# Side-chain substitutions at an antibody–chemokine interface

A helix-borne tryptophan, the only one in the target, marks a site it shares with two phenylalanines and several lysines and aspartates. The target is a C-X-C motif chemokine from Pecora, and the binder is an antibody Fv. All structures and outcomes here are computed rather than measured, so every effect on binding is a prediction.

Target sequence: MATESSQMFLLLAVLVLGIFADPSESQELRCQCIQTQSDFISPKFIAKVQIIPEGAHCNRKEIIVTLKDGQLICLDPEAEWVMNIIKKIV

Starting design: VH: QVQLVQSGAEVKKPGSSVKVSCKASGGSSSNYVISWVRQAPGQGLEYLGEVIPISGSTNYNKKFKGRVTITADKSTSTAYMELSSLRSEDTAVYYCARGPLKTPDDGEDKMYWGQGTMVTVSS VL: DVVMTQSPLSLPVTLGQPASISCRSSQSDEDGLLILAFNWFQQRPGQSPRRLIYKASNRDSGVPDRFSGSGSGTDFTLKISRVEAEDVGVYYCMQDLQDPNTFGQGTKLEIK

Predicted complex (target, then binder):
Amino acid sequence: MATESSQMFLLLAVLVLGIFADPSESQELRCQCIQTQSDFISPKFIAKVQIIPEGAHCNRKEIIVTLKDGQLICLDPEAEWVMNIIKKIV
Amino acid sequence: QVQLVQSGAEVKKPGSSVKVSCKASGGSSSNYVISWVRQAPGQGLEYLGEVIPISGSTNYNKKFKGRVTITADKSTSTAYMELSSLRSEDTAVYYCARGPLKTPDDGEDKMYWGQGTMVTVSS
Amino acid sequence: DVVMTQSPLSLPVTLGQPASISCRSSQSDEDGLLILAFNWFQQRPGQSPRRLIYKASNRDSGVPDRFSGSGSGTDFTLKISRVEAEDVGVYYCMQDLQDPNTFGQGTKLEIK
Repeated sequence: MATESSQMFLLLAVLVLGIFADPSESQELRCQCIQTQSDFISPKFIAKVQIIPEGAHCNRKEIIVTLKDGQLICLDPEAEWVMNIIKKIV
Repeated sequence: QVQLVQSGAEVKKPGSSVKVSCKASGGSSSNYVISWVRQAPGQGLEYLGEVIPISGSTNYNKKFKGRVTITADKSTSTAYMELSSLRSEDTAVYYCARGPLKTPDDGEDKMYWGQGTMVTVSS
Repeated sequence: DVVMTQSPLSLPVTLGQPASISCRSSQSDEDGLLILAFNWFQQRPGQSPRRLIYKASNRDSGVPDRFSGSGSGTDFTLKISRVEAEDVGVYYCMQDLQDPNTFGQGTKLEIK
């Protein structure tokens, strides 16, 4: 009696759950940088560069620098000076 | 308003060392760089090196081959420049200057200079 | 080391007239970064240096608008639209992109 309704409900629940699992939206929610800056920082004040390529957790490239005073700064990967500075450090 | 006050004039013999102090007062809590620049009589400006006081990180002009040591004491807001193995050509006015580590988004950024310290090296 | 070459080294100017100082970097600027790290300084007689211009064209706080900076690549210019008596002194260009920081030789501005 309840078996056909339960199977239909389970099938609908599986379909609904499958639709909500969008991996591209998951990737964006897992990025480390909330916002970036485009203002110039001299390479001589950069102690460490971390480059995180796009991947399963973030659908955009992230560039995180540690300054020589200990600050962590997210840089705009699309800024021309950022691309040029990364070439000089790497 | 930030003020940089340097230690007084010094007369030194060749082969000795000098240590010049630079005390900051009236400053904010912003991270900054203390740079050292000298000027021989009648000559231009020459960079010696710098320190980031909060981390102790330094950078030196390699022209001086390790004769320059720059330090900072956060507790007293004082930076120091020591020049060893003094020569007559080291006779100069020595300046400290304070500047920003990075350019802020609003573009407001100030640079401050000490009054200078005359160091005379003579036999 | 990067050599910054100023021209002229001596600049006599009549009060109220314009003045122009050139500075050239010996290092090629393939990445276009020098403009972001190019500075002008003024040193009045008997005084400490003072920054006038940063990032090639930005006036520092308290610098009169008769001072302007321009340039690109390796060639930069400081202009004073109307020279006043208090402008007497030595002017230095400086780069802080490449270690060590280096200054030009200085341009002595005098009233004739």

The prefixes H: and L: mark the binder's heavy and light chains, and unprefixed residues belong to the target. Numbering is sequential along each chain. Each round modifies the incumbent, the best design so far.

## Round 1

H:Asn31Ser, in CDR-H1, is predicted to strengthen binding and is carried forward. Serine keeps the hydrogen bond to Asp69 but gives up asparagine's packing there, and H:Asp105 loses its backbone hydrogen bond to Asp39. These losses do not explain the gain.

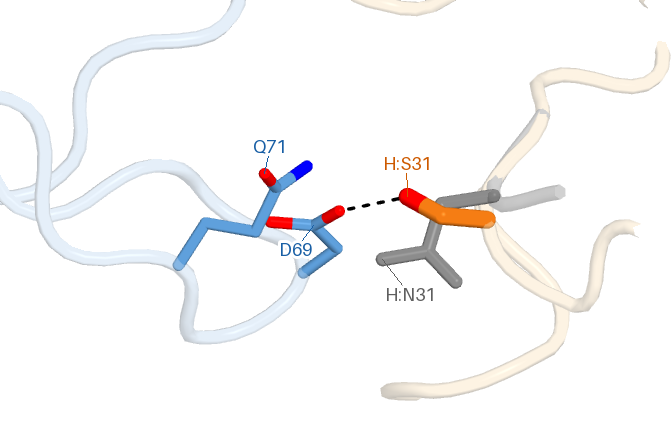
H:Asn31Ser is shown with the old side chain gray, the new one orange, and target residues Asp69 and Gln71 blue. Each close-up shows one of several predicted models, with close polar atoms joined by dashes; a bond that most other predictions lack is treated as absent in the text.

## Round 2

With H:Glu50Gly and L:Lys55Ile, the design ranks far worse. In the incumbent, the CDR-H2 glutamate forms a salt bridge with Lys44, while the CDR-L2 lysine only grazes Asp39 and Phe40. The variant cannot be placed reliably on the target. Removing the salt bridge is a plausible cause, though neither substitution is tested alone.

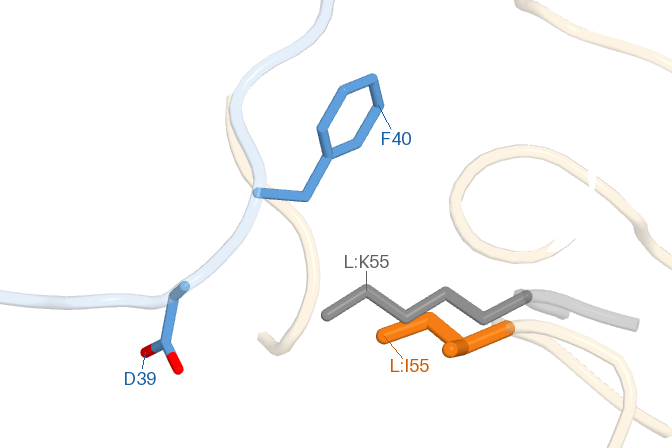
L:Lys55Ile is shown with Asp39 and Phe40.

## Round 3

H:Ile52Leu leaves predicted affinity about the same and is not kept. In CDR-H2, leucine preserves isoleucine's contacts with Lys68 and Asp69 and adds Phe45. CDR-L3 also gains contacts with Ser42 and Lys44, without evident benefit.

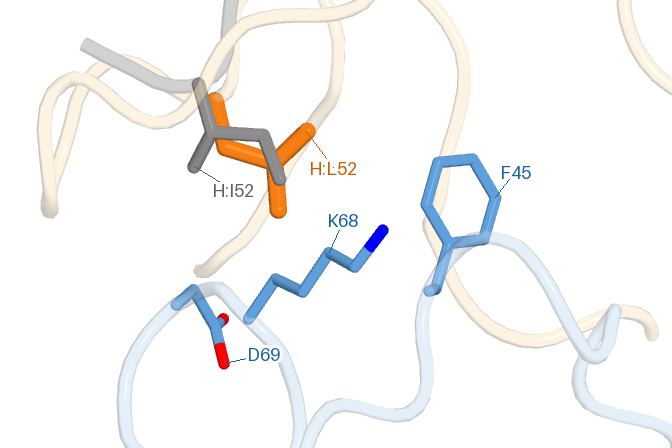
H:Ile52Leu appears with Phe45, Lys68 and Asp69.

## Round 4

H:Val33Tyr ranks about level with the incumbent, which stays. Either side chain rests against Phe45, suggesting that this CDR-H1 position tolerates a ring but gains nothing from it.

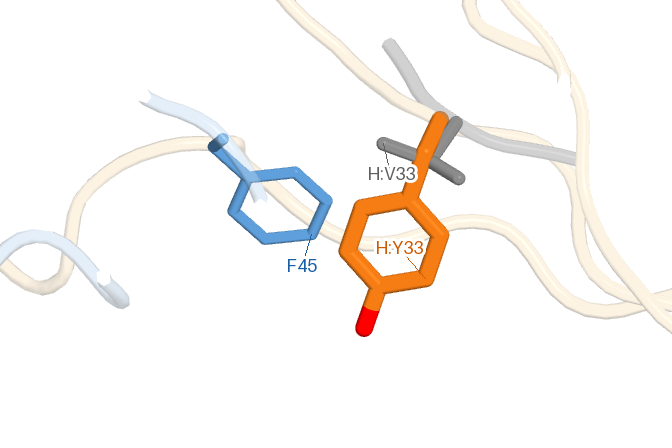
H:Val33Tyr is drawn with Phe45.

## Round 5

Predicted affinity falls with L:Leu36Met and L:Ala37Tyr in CDR-L1. Methionine retains leucine's contact with Phe40 but loses Trp81. Where alanine only brushes Phe40, tyrosine lies against Phe40, Ser42 and Pro43 and hydrogen-bonds to the Ile41 backbone. Elsewhere, H:Lys102 gains a salt bridge to Asp39, while L:Asp31 loses its bridge to Lys88. The added bulk may shift the light chain off the target's helix.

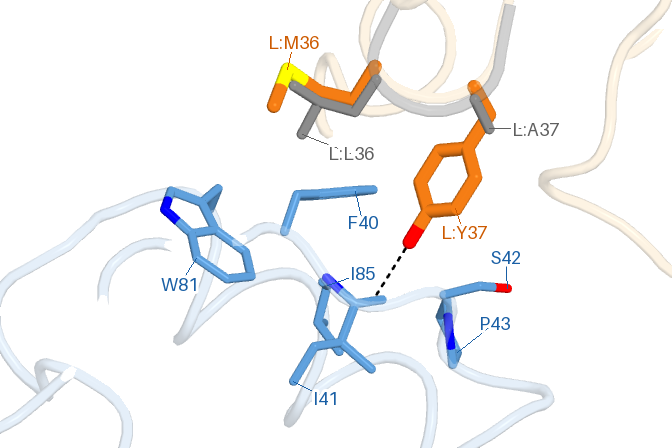
L:Leu36Met and L:Ala37Tyr appear with Phe40, Ile41, Ser42, Pro43 and Trp81.

## Round 6

The design carrying H:Ser57Asp, H:Leu101Tyr, H:Pro104Gly and L:Leu97Asp is expected to be a much weaker binder. In the incumbent, H:Leu101 of CDR-H3 sits against Phe45, Leu67 and Asp69, whereas the other replaced residues make only marginal contact. No dependable complex emerges for the variant. Disturbing that leucine's packing may matter, but the effects cannot be separated.

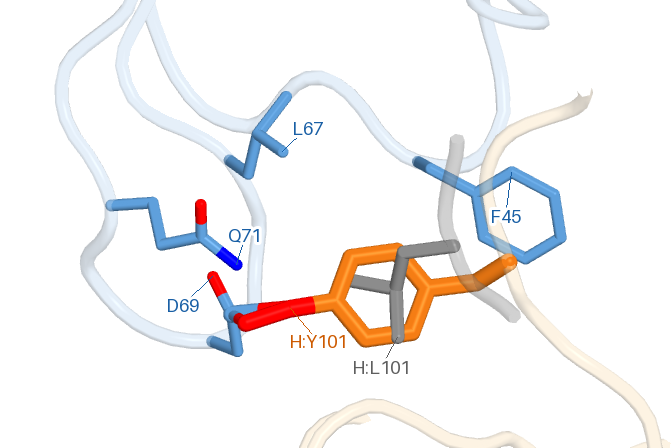
H:Leu101Tyr is shown with Phe45, Leu67, Asp69 and Gln71.

## Round 7

Predicted affinity rises with H:Lys102Phe and H:Thr103Ile in CDR-H3, and both join the incumbent. The lysine lies against Ile41, whereas phenylalanine also reaches Gln37, Asp39 and Ile73. Threonine hardly meets Phe40, but isoleucine packs against it and forms a backbone-to-backbone hydrogen bond with it.

Nearby, H:Glu50 and H:Ile52 settle onto Phe45, and H:Ser55 replaces H:Ser31 as a hydrogen-bond partner of Asp69. Covering nonpolar surface and pairing the backbones probably help, although the credit belongs to the pair.

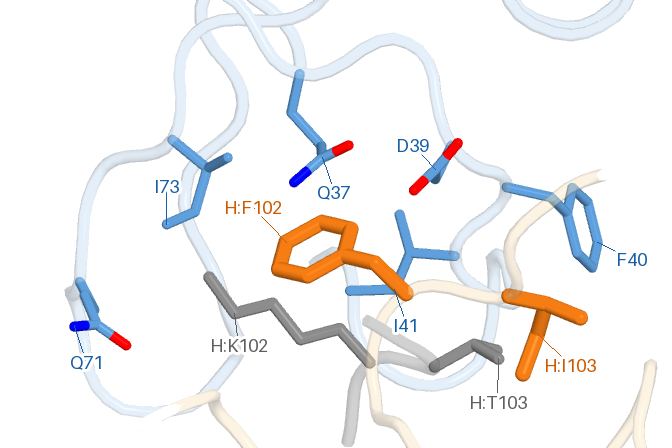
H:Lys102Phe and H:Thr103Ile appear with Gln37, Asp39, Phe40, Ile41 and Ile73.

## Round 8

H:Leu101Thr is predicted to weaken binding sharply. Leucine spans Ile41 and Phe45 in the incumbent, and with threonine the model finds no convincing bound arrangement. The shorter, more polar side chain probably cannot fill this hydrophobic space. If tyrosine also contributes to the loss in round 6, shape matters as well as reach.

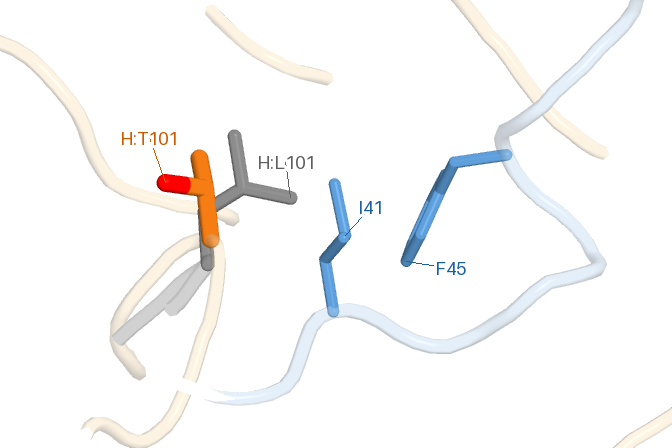
H:Leu101Thr is overlaid on the earlier design's pose, with Ile41 and Phe45.

## Round 9

H:Asp105Tyr, in CDR-H3, ranks worse. Both residues only skim Asp39. Removing a like charge might seem helpful, and the contacts do not account for the decline.

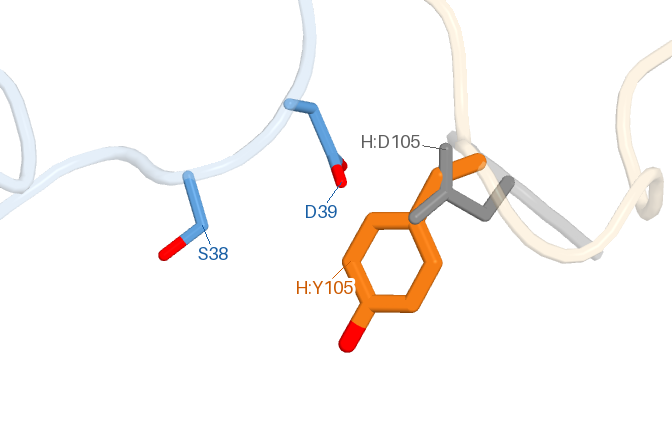
H:Asp105Tyr is drawn with Ser38 and Asp39.

## Round 10

Combining H:Asn59Tyr, L:Leu36Ile, L:Ala37Trp and L:Asn101Tyr makes predicted affinity fall steeply. In the incumbent, H:Asn59 hydrogen-bonds to Lys68 and L:Asn101 to Lys44, while L:Leu36 touches Phe40 and Trp81 and L:Ala37 touches Phe40. The variant's placement is too uncertain to read contacts from. Large rings replacing compact side chains may crowd the interface.

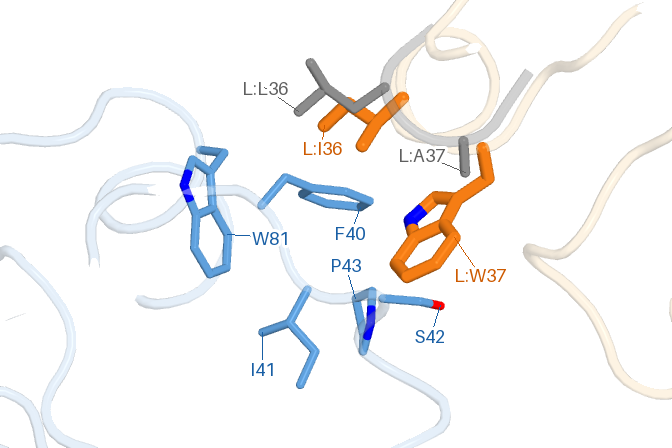
L:Leu36Ile and L:Ala37Trp are overlaid on the earlier design's pose, with Phe40, Ile41, Ser42, Pro43 and Trp81.

## Round 11

L:Ala37Phe alone is predicted to weaken binding. The ring trades alanine's contact with Phe40 for Ile41, Ser42 and Pro43. Gains elsewhere, including a salt bridge from L:Asp96 to Lys44, do not compensate. Together with rounds 5 and 10, this suggests that the position suits a small side chain.

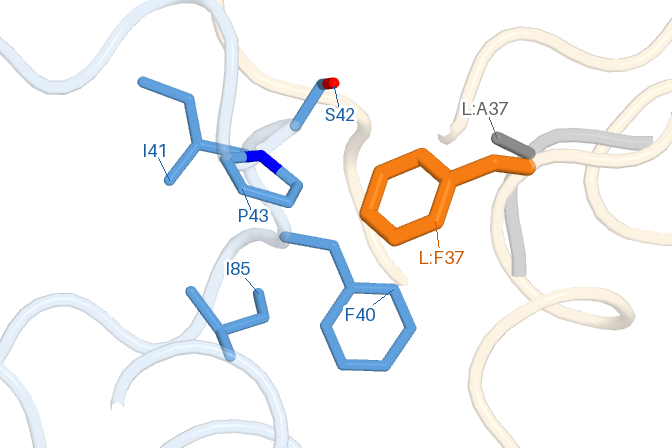
L:Ala37Phe appears with Phe40, Ile41, Ser42, Pro43 and Ile85.

## Round 12

With H:Ile52Leu and L:Gln98Asp, the design is expected to be a stronger binder and becomes the incumbent. Leucine meets Phe45 as isoleucine does. In CDR-L3, aspartate forms a salt bridge with Lys88, where glutamine has no lasting contact. L:Asp96 also gains a bridge to Lys44, while H:Asn59 loses its hydrogen bond to Lys68. Because H:Ile52Leu is neutral in round 3, albeit in an earlier design, the new charge pairing is the likelier cause.

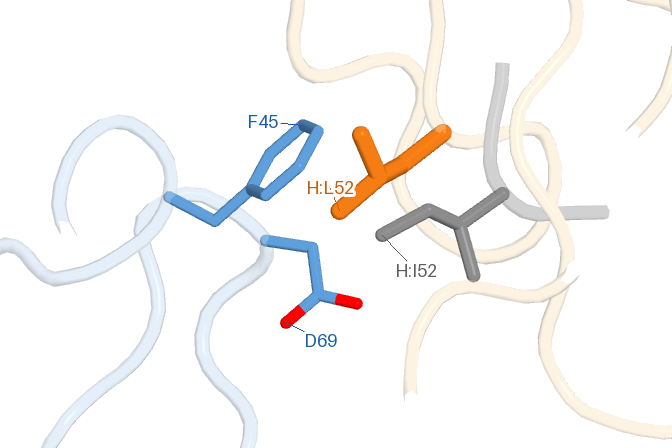
H:Ile52Leu is shown with Phe45 and Asp69.

## Round 13

H:Ile103Asn with L:Leu33Gln ranks far worse. Asparagine preserves the backbone hydrogen bond with Phe40. In CDR-L1, glutamine keeps leucine's contacts with Asn84 and Ile85 but loses Trp81 and Lys88. The bridge from L:Asp96 to Lys44 also disappears. A polar amide is probably a poor cover for the tryptophan, though either substitution could contribute.

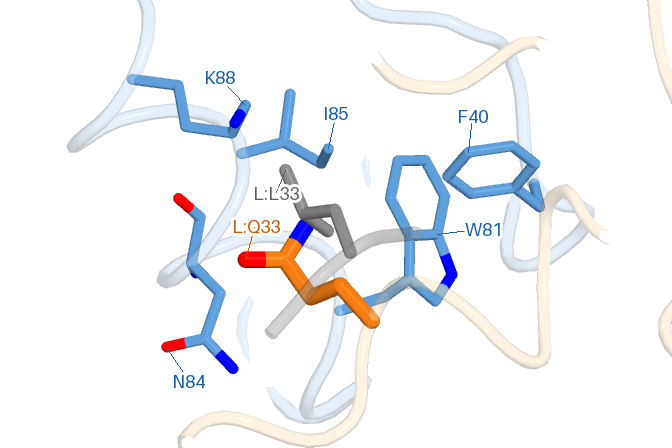
L:Leu33Gln is drawn with Phe40, Trp81, Asn84, Ile85 and Lys88.

## Round 14

Together, L:Asp31Ser, L:Asp96Pro, L:Leu97Phe and L:Asn101Tyr are predicted to weaken binding greatly. L:Ser31 loses the backbone hydrogen bond to Asn84 and scarcely reaches Lys88. L:Pro96 and L:Phe97 disengage, giving up backbone hydrogen bonds to Ser42, a bridge to Lys44 and packing against Pro43 and Lys88. L:Tyr101 still hydrogen-bonds to Lys44, and L:Asp99 gains a bridge there, but L:Asp98 loses Lys88. Proline, which restricts the backbone and lacks an amide hydrogen, may reshape CDR-L3.

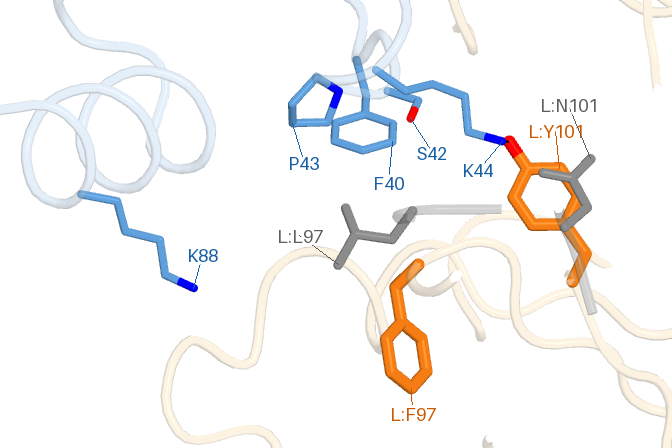
L:Leu97Phe and L:Asn101Tyr appear with Phe40, Ser42, Pro43, Lys44 and Lys88.

## Round 15

The variant with L:Ala37Ile and L:Asp96Tyr is expected to be a weaker binder. Isoleucine maintains the Phe40 contact. Tyrosine keeps the backbone hydrogen bond to Ser42 but exchanges the Lys44 salt bridge for packing against Ser42 and Lys44. Since L:Asp99 picks up a bridge to that lysine, the cost may lie in the bulk of L:Ile37 as much as in the lost charge.

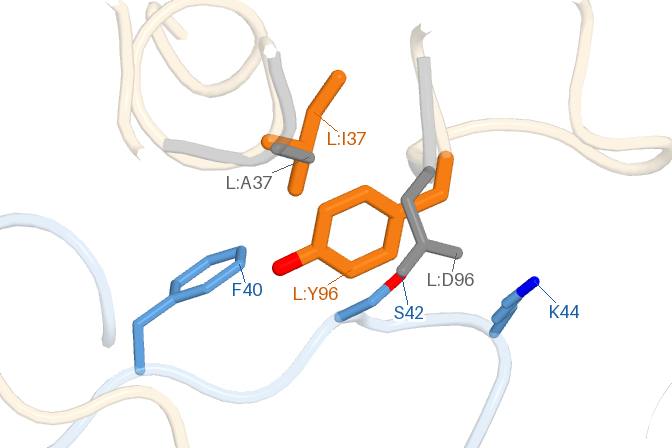
L:Ala37Ile and L:Asp96Tyr are shown with Phe40, Ser42 and Lys44.

## Round 16

With H:Ser31Asn, L:Asp31Asn, L:Asp99Leu and L:Asn101Asp, predicted affinity rises, and all four are kept. The restored H:Asn31 just reaches Gln71, where serine has no stable contact. L:Asn31 retains the Asn84 backbone hydrogen bond and Lys88 packing, and adds Lys87. L:Leu99 rests against Lys44 as the aspartate does.

L:Asp101 turns a hydrogen bond with Lys44 into a salt bridge, while L:Asp96 loses its own, and H:Asn59 regains its bond to Lys68. The charge may be better placed around Lys44, but no substitution is isolated.

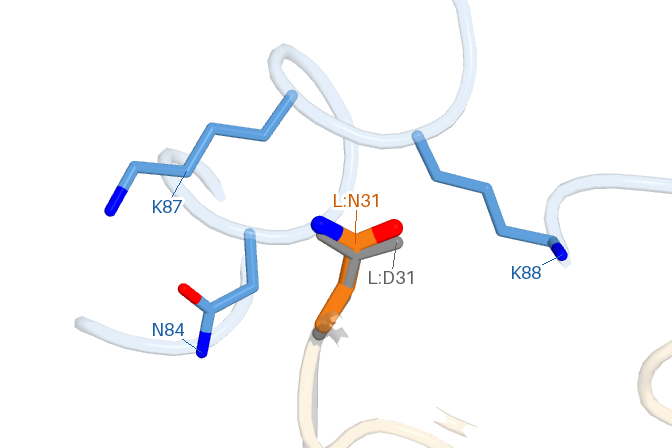
L:Asp31Asn is drawn with Asn84, Lys87 and Lys88.

## The resulting design and the target's preferences

The round 16 design is the best overall. It ranks far better than the start, and its interface is modeled with confidence. It carries H:Ile52Leu, H:Lys102Phe, H:Thr103Ile, L:Asp31Asn, L:Gln98Asp, L:Asp99Leu and L:Asn101Asp.

Final design: VH: QVQLVQSGAEVKKPGSSVKVSCKASGGSSSNYVISWVRQAPGQGLEYLGEVLPISGSTNYNKKFKGRVTITADKSTSTAYMELSSLRSEDTAVYYCARGPLFIPDDGEDKMYWGQGTMVTVSS VL: DVVMTQSPLSLPVTLGQPASISCRSSQSDENGLLILAFNWFQQRPGQSPRRLIYKASNRDSGVPDRFSGSGSGTDFTLKISRVEAEDVGVYYCMQDLDLPDTFGQGTKLEIK

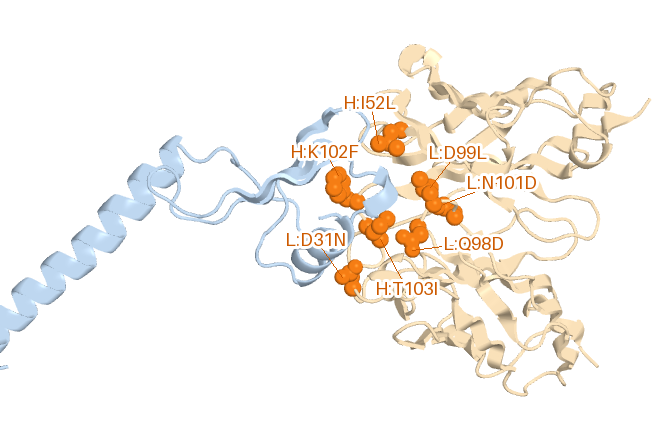
The final complex shows the target in pale blue and the binder in pale orange, with side chains that differ from the start as orange spheres.

The predictions favor well-fitted hydrophobic side chains over the target's nonpolar surface. H:Leu101 against Ile41 and Phe45 has the most direct support. Combined substitutions point to H:Phe102 against Ile41 and Ile73, H:Ile103 pairing its backbone with Phe40, and L:Leu33 and L:Leu36 beside Trp81.

They also favor carboxylates facing the lysines, with H:Glu50 and L:Asp101 at Lys44 and L:Asp98 at Lys88. The preferred loop shapes preserve backbone hydrogen bonds from L:Asp96 to Ser42 and from L:Asn31 to Asn84.

The predictions argue against enlarging L:Ala37, putting a short polar residue in place of H:Leu101, or replacing H:Asp105 with tyrosine. Less directly, they disfavor removing H:Glu50, making L:Leu33 polar, or replacing L:Asp96 with proline. Extra bulk and extra contacts do not by themselves raise predicted affinity.